Designing a minibinder for an ArsR family regulator

The target is an ArsR family transcriptional regulator from Serinibacter salmoneus.

Target sequence: MVVCVDDETGIAQAAELFKVLGSPGRLSLLILIDRAPTTVSALVETTGLSQPLVSQYLRTLRQAGLVEADRQGRSVLYRVVDTHVTHVVADALDHVREGHAHHETVSTPEGDPR

Starting binder: MSLSDYSLEELIEAYETGAKDLAKTIRAYRKYGSSGPSRKFYEELIEEMIEFLAQLAELIKEKENQ

Backbone model:
Amino acid sequence: MVVCVDDETGIAQAAELFKVLGSPGRLSLLILIDRAPTTVSALVETTGLSQPLVSQYLRTLRQAGLVEADRQGRSVLYRVVDTHVTHVVADALDHVREGHAHHETVSTPEGDPR
Amino acid sequence: MSLSDYSLEELIEAYETGAKDLAKTIRAYRKYGSSGPSRKFYEELIEEMIEFLAQLAELIKEKENQ
Repeated sequence: MVVCVDDETGIAQAAELFKVLGSPGRLSLLILIDRAPTTVSALVETTGLSQPLVSQYLRTLRQAGLVEADRQGRSVLYRVVDTHVTHVVADALDHVREGHAHHETVSTPEGDPR
Repeated sequence: MSLSDYSLEELIEAYETGAKDLAKTIRAYRKYGSSGPSRKFYEELIEEMIEFLAQLAELIKEKENQ
């Protein structure tokens, strides 16, 4: 057990959030929804994953408070709720792309930016 | 929409569809090679699909025993 840090509940909740994001399927859906609100059908078509699996991923993302379902007539649109989380995801993607380019360009290893 | 709300027939259909997803994903994994930068992505996605199929199989067993 690590030493108490005053906000143990918040740390536990943040750790759970990162576990939700640590799935390539769920992360891929979150990125697609972040580009534009979208339907289950569009996600199925784009990812090639079946509707039951896409629906399960969306349920997990919604329970984590990352996306919400917005009824638009007969369609249900999923959209991102929390711009703080999408900024974290964007920064992580930028980081790995810098590291990936670093490995491909034979450059000195880059430390983690602040 | 929880999987526990699916009928037995719907669970069997979801299993069949999920198995097709898995087969397609394995083919994509083989196509891009085990040494490509996408290797880890496909390996983890395959693991998640296997877990999903296991969940469906368990629910099918439960509904058959009712």

All structures and binding effects here are computational predictions, not measurements.

1. Problem: What happens when the binder's first helix takes A to L at position 14 and T to Y at position 17? Solution: The calculation disfavors the pair, and the starting binder stays. A14 originally rests against target P52, and T17 against target S50. The larger side chains may crowd this patch, but the variant has no reliable pose to inspect.

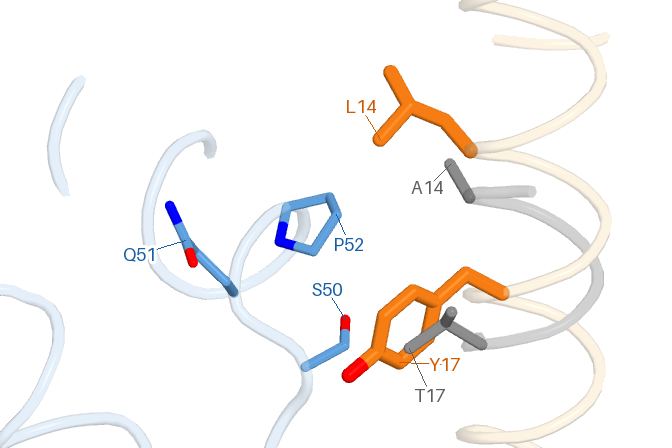
A to L at 14 and T to Y at 17 beside target S50, Q51 and P52, with old side chains gray, new ones orange and target residues blue. Each close-up shows one of several predicted models, with close polar atoms joined by dashes; the text counts only contacts that most of the models share.

2. Problem: How does G to V at position 18, in the same helix, fare? Solution: It is strongly favored and becomes the best design so far. Glycine only grazes target S50, whereas valine packs against target P52, plausibly filling a gap with nonpolar surface. Elsewhere, binder T17 now meets target P52, binder L45 meets target Y57, and the backbone of binder M1 hydrogen-bonds to target R59.

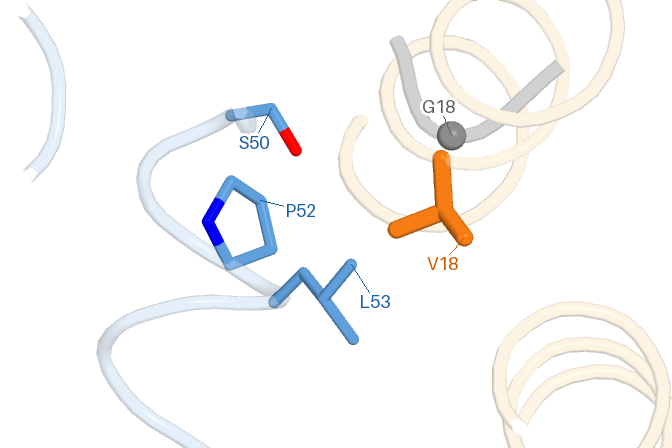
G to V at 18, with target S50, P52 and L53.

3. Problem: What about Y to K at position 6 with F to L at position 41? Solution: This design is disfavored and dropped. Y6, in a binder loop, just brushes target R59, and lysine puts a positive charge near that arginine, suggesting repulsion. In the second helix, L41 still contacts target P24 as phenylalanine does, but binder L45 loses target Y57. Either swap could be responsible.

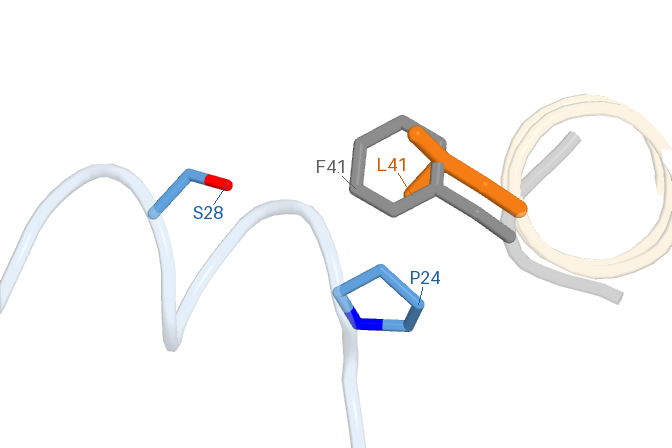
F to L at 41, with target P24 and S28.

4. Problem: Does I to K at position 12 matter? Solution: The calculation is indifferent, so isoleucine stays. Neither side chain at this first-helix position makes lasting contact with the target, which probably explains the tolerance. Binder L45 picks up target L49 without apparent benefit.

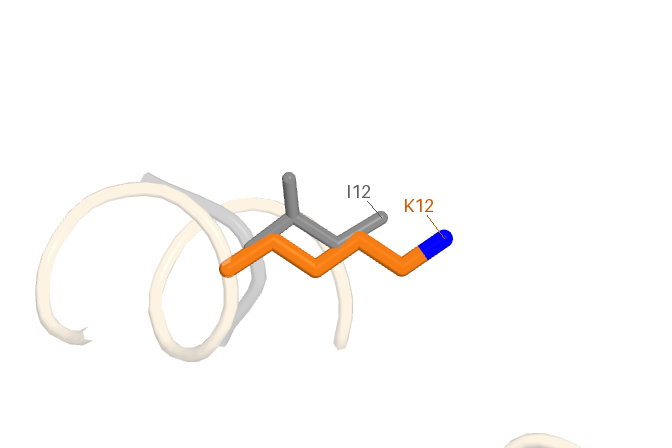
I to K at 12, with no target residue close enough to draw.

5. Problem: What follows from K to R at position 24 and F to W at position 52? Solution: The pair is heavily disfavored and discarded. Binder K24 only skims target G48, while F52, in the second helix, nestles against target P52, L53 and Q56. Tryptophan may be too large there, though the variant's placement is uncertain and the swaps cannot be separated.

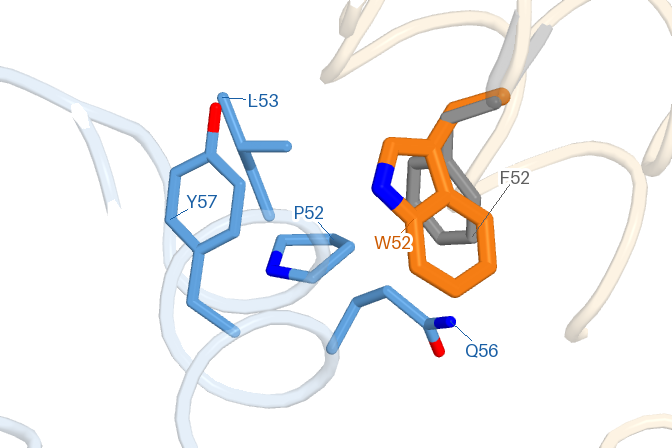
F to W at 52, overlaid on the earlier pose, with target P52, L53, Q56 and Y57.

6. Problem: How do F to L at position 41 and F to E at position 52 compare? Solution: They are strongly disfavored, so both phenylalanines remain. These rings cover target P24 and the patch around target L53, respectively. No dependable pose emerges, but a charged glutamate would be expected to suit that largely nonpolar patch poorly.

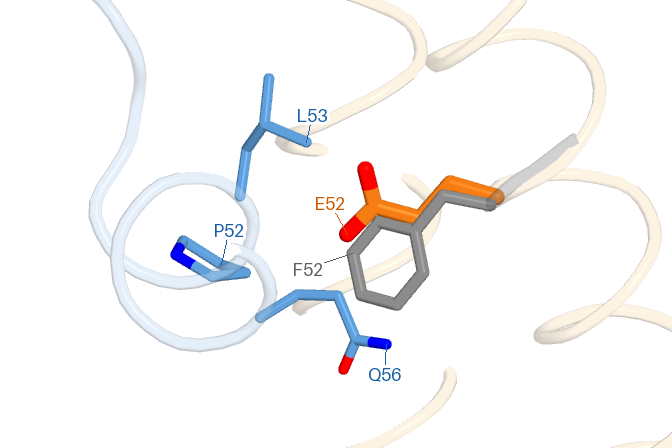
F to E at 52, overlaid on the earlier pose, with target P52, L53 and Q56.

7. Problem: What comes of A to P at position 14 plus E to L at position 48? Solution: The calculation disfavors this design by a wide margin, and it is set aside with its pose unresolved. Binder E48, in the second helix, hydrogen-bonds to target S23 and Y57, which a leucine side chain cannot do. Proline may also distort the first helix where A14 meets target P52.

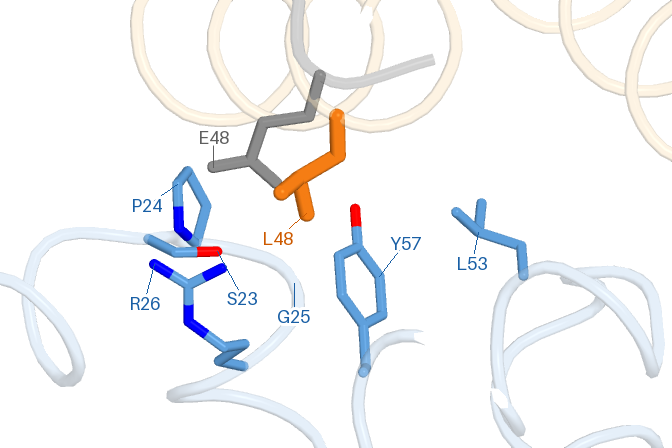
E to L at 48, overlaid on the earlier pose, with target S23, P24, G25, R26, L53 and Y57.

8. Problem: And Y to H at position 32 with E to T at position 48? Solution: This pair is sharply disfavored and not kept. Binder Y32 has no stable target contact, so suspicion falls on position 48. Threonine is polar, but uncharged and perhaps too short to reach target S23 and Y57. Without a trustworthy pose, that remains an inference.

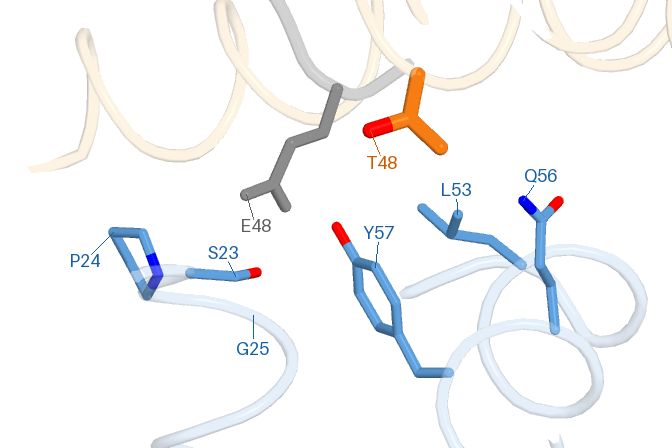
E to T at 48, with target S23, P24, G25, L53, Q56 and Y57.

9. Problem: What is the effect of T to Q at position 17 and S to G at position 34? Solution: Strongly favored by the calculation, both swaps join the best design so far. Glutamine packs on target P52 as threonine does, and loop position 34 makes no lasting target contact either way. Binder D21 gains target L49, while binder V18 and L45 stop packing against target P52 and Y57, respectively. These shifts do not clearly explain so large a gain.

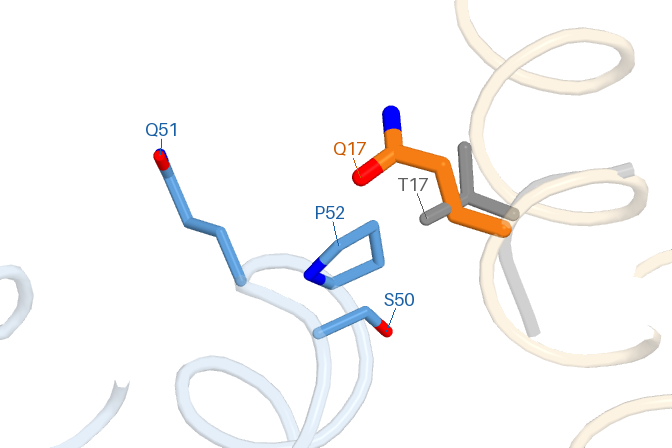
T to Q at 17, with target S50, Q51 and P52.

10. Problem: What does V to P at position 18 do? Solution: It is heavily disfavored, and valine stays. Binder V18 now only lightly touches target S50, P52 and L53, yet proline leaves no convincing pose. Proline lacks the backbone NH that helical hydrogen bonding needs, so a disturbed first helix is a plausible cause.

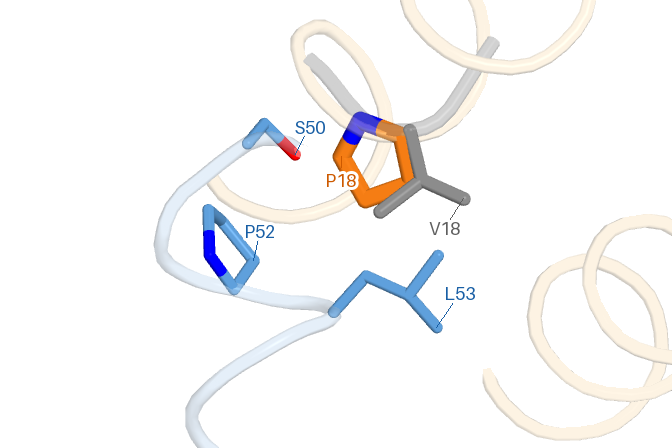
V to P at 18, with target S50, P52 and L53.

11. Problem: How does the binder respond to L to P at position 3 and E to G at position 44? Solution: The design is favored and becomes the best design so far. Proline, here in a loop, keeps leucine's contact with target R59. Glycine gives up most of glutamate's contact with target P24, and binder L45 now packs there. Making room for leucine may help, but neither swap is tested alone.

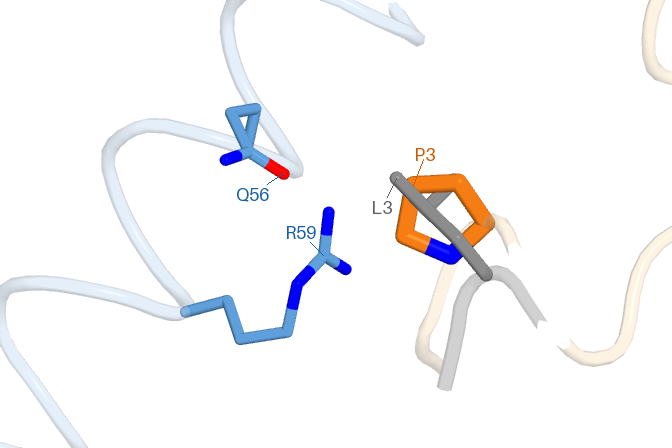
L to P at 3, with target Q56 and R59.

12. Problem: Where does K to S at position 24 lead? Solution: The calculation finds little difference, and lysine is retained. Binder K24 now hydrogen-bonds to the backbone of target G48, while the shorter serine makes no steady contact. That bond appears to contribute little.

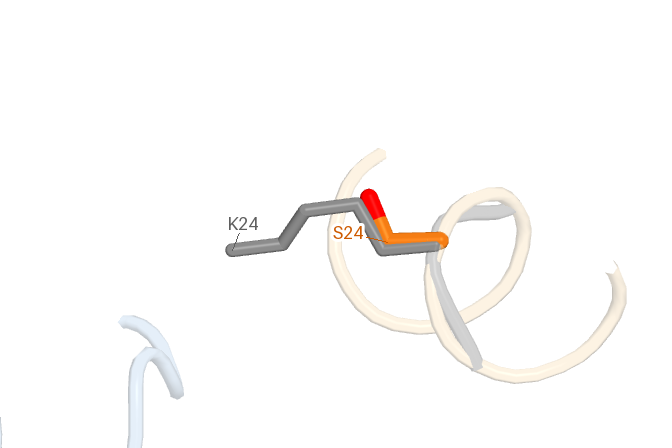
K to S at 24, with the old binder overlaid on the new pose and no target residue close enough to draw.

13. Problem: What about F to Y at position 41 alongside F to H at position 52? Solution: The combination is strongly disfavored and left behind. Tyrosine still lies against target P24. Histidine keeps target L53 and Q56 but loses target P52, suggesting that a smaller, more polar ring covers this patch less well. Tyrosine's added hydroxyl could also play a part.

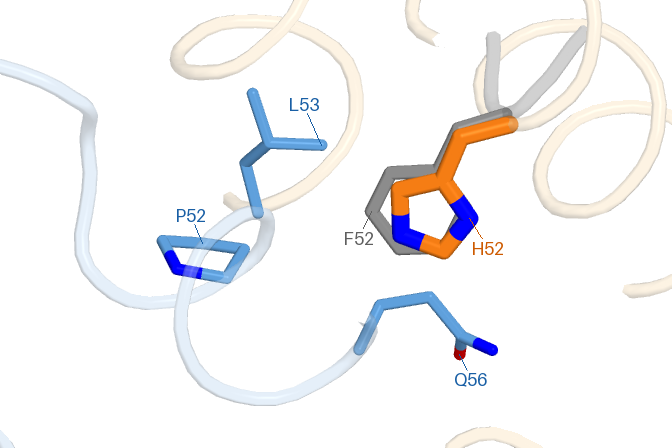
F to H at 52, with target P52, L53 and Q56.

14. Problem: What happens with L to R at position 45 and E to Q at position 48? Solution: The calculation sharply disfavors them, and neither is kept. Binder L45 packs on target P24, and binder E48 hydrogen-bonds to target S23, Y57 and the G25 backbone. Arginine brings charge to a nonpolar contact, while glutamine replaces an accepting oxygen with a donor group. Either might explain why no clear pose forms.

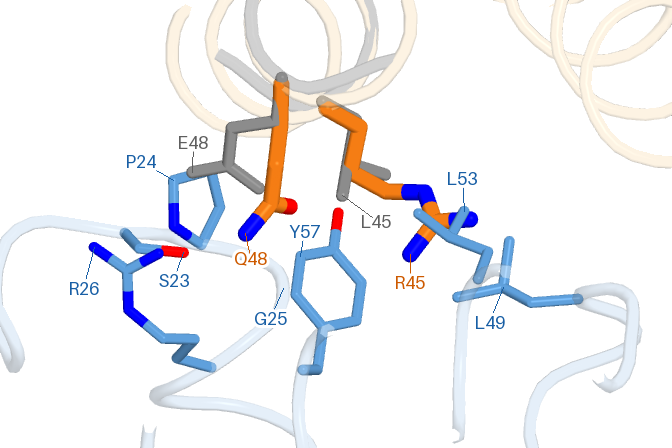
L to R at 45 and E to Q at 48, overlaid on the earlier pose, with target S23, P24, G25, R26, L49, L53 and Y57.

15. Problem: How do M to I at position 1 and K to N at position 24 fare? Solution: They are neither favored nor disfavored, so the best design so far stands. Binder position 1 bonds to target R59 through its backbone, which isoleucine preserves. Asparagine, like serine, loses the bond to target G48 at little predicted cost.

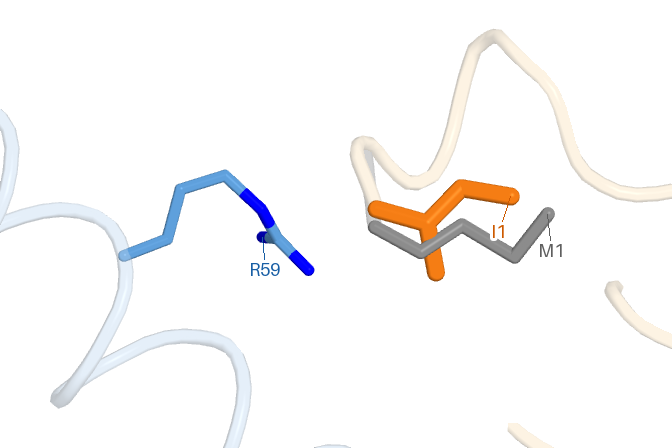
M to I at 1, with target R59.

16. Problem: What results from F to M at position 41 and G to N at position 44? Solution: This design is strongly disfavored and dropped. Both new side chains pack against target P24, but binder E48 no longer packs against target Y57. Losing the flat ring or refilling the space at position 44 may unsettle the fit.

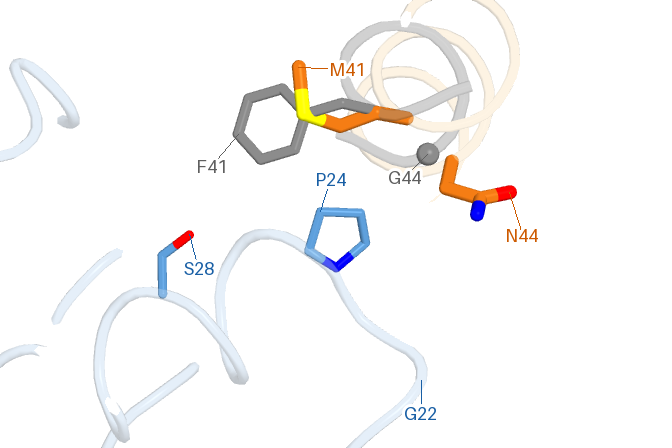
F to M at 41 and G to N at 44, with target G22, P24 and S28.

The best design overall is design 11, which carries P3, Q17, V18, G34 and G44. It is strongly favored over the start and has a confidently predicted interface.

Final binder: MSPSDYSLEELIEAYEQVAKDLAKTIRAYRKYGGSGPSRKFYEGLIEEMIEFLAQLAELIKEKENQ

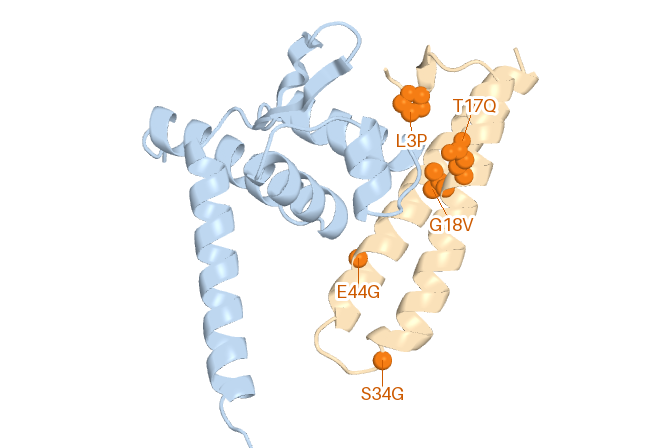
The final complex, with the target pale blue, the binder pale orange and side chains that differ from the start as orange spheres.

For this target, the predictions favor polar anchors flanked by nonpolar packing. Binder E48 accepts hydrogen bonds from target S23, G25 and Y57, while binder D21 bonds to target S50. Binder F41 and L45 cover target P24, binder M49 meets target L53, and binder F52 spans target P52, L53 and Q56. Every design replacing F41, E48 or F52 is disfavored, although each also carries another swap.

Near target P52, the predictions favor binder A14, Q17 and V18, with valine the only improvement shown in isolation. Glycine at 44 and proline at 3 are favored together, while binder positions 1, 12 and 24 tolerate the swaps tried in designs 4, 12 and 15. The calculations argue against proline at 18 and, less directly, against extra bulk at 14 and 17 together, charge at 45 or 52, and a positive side chain near target R59.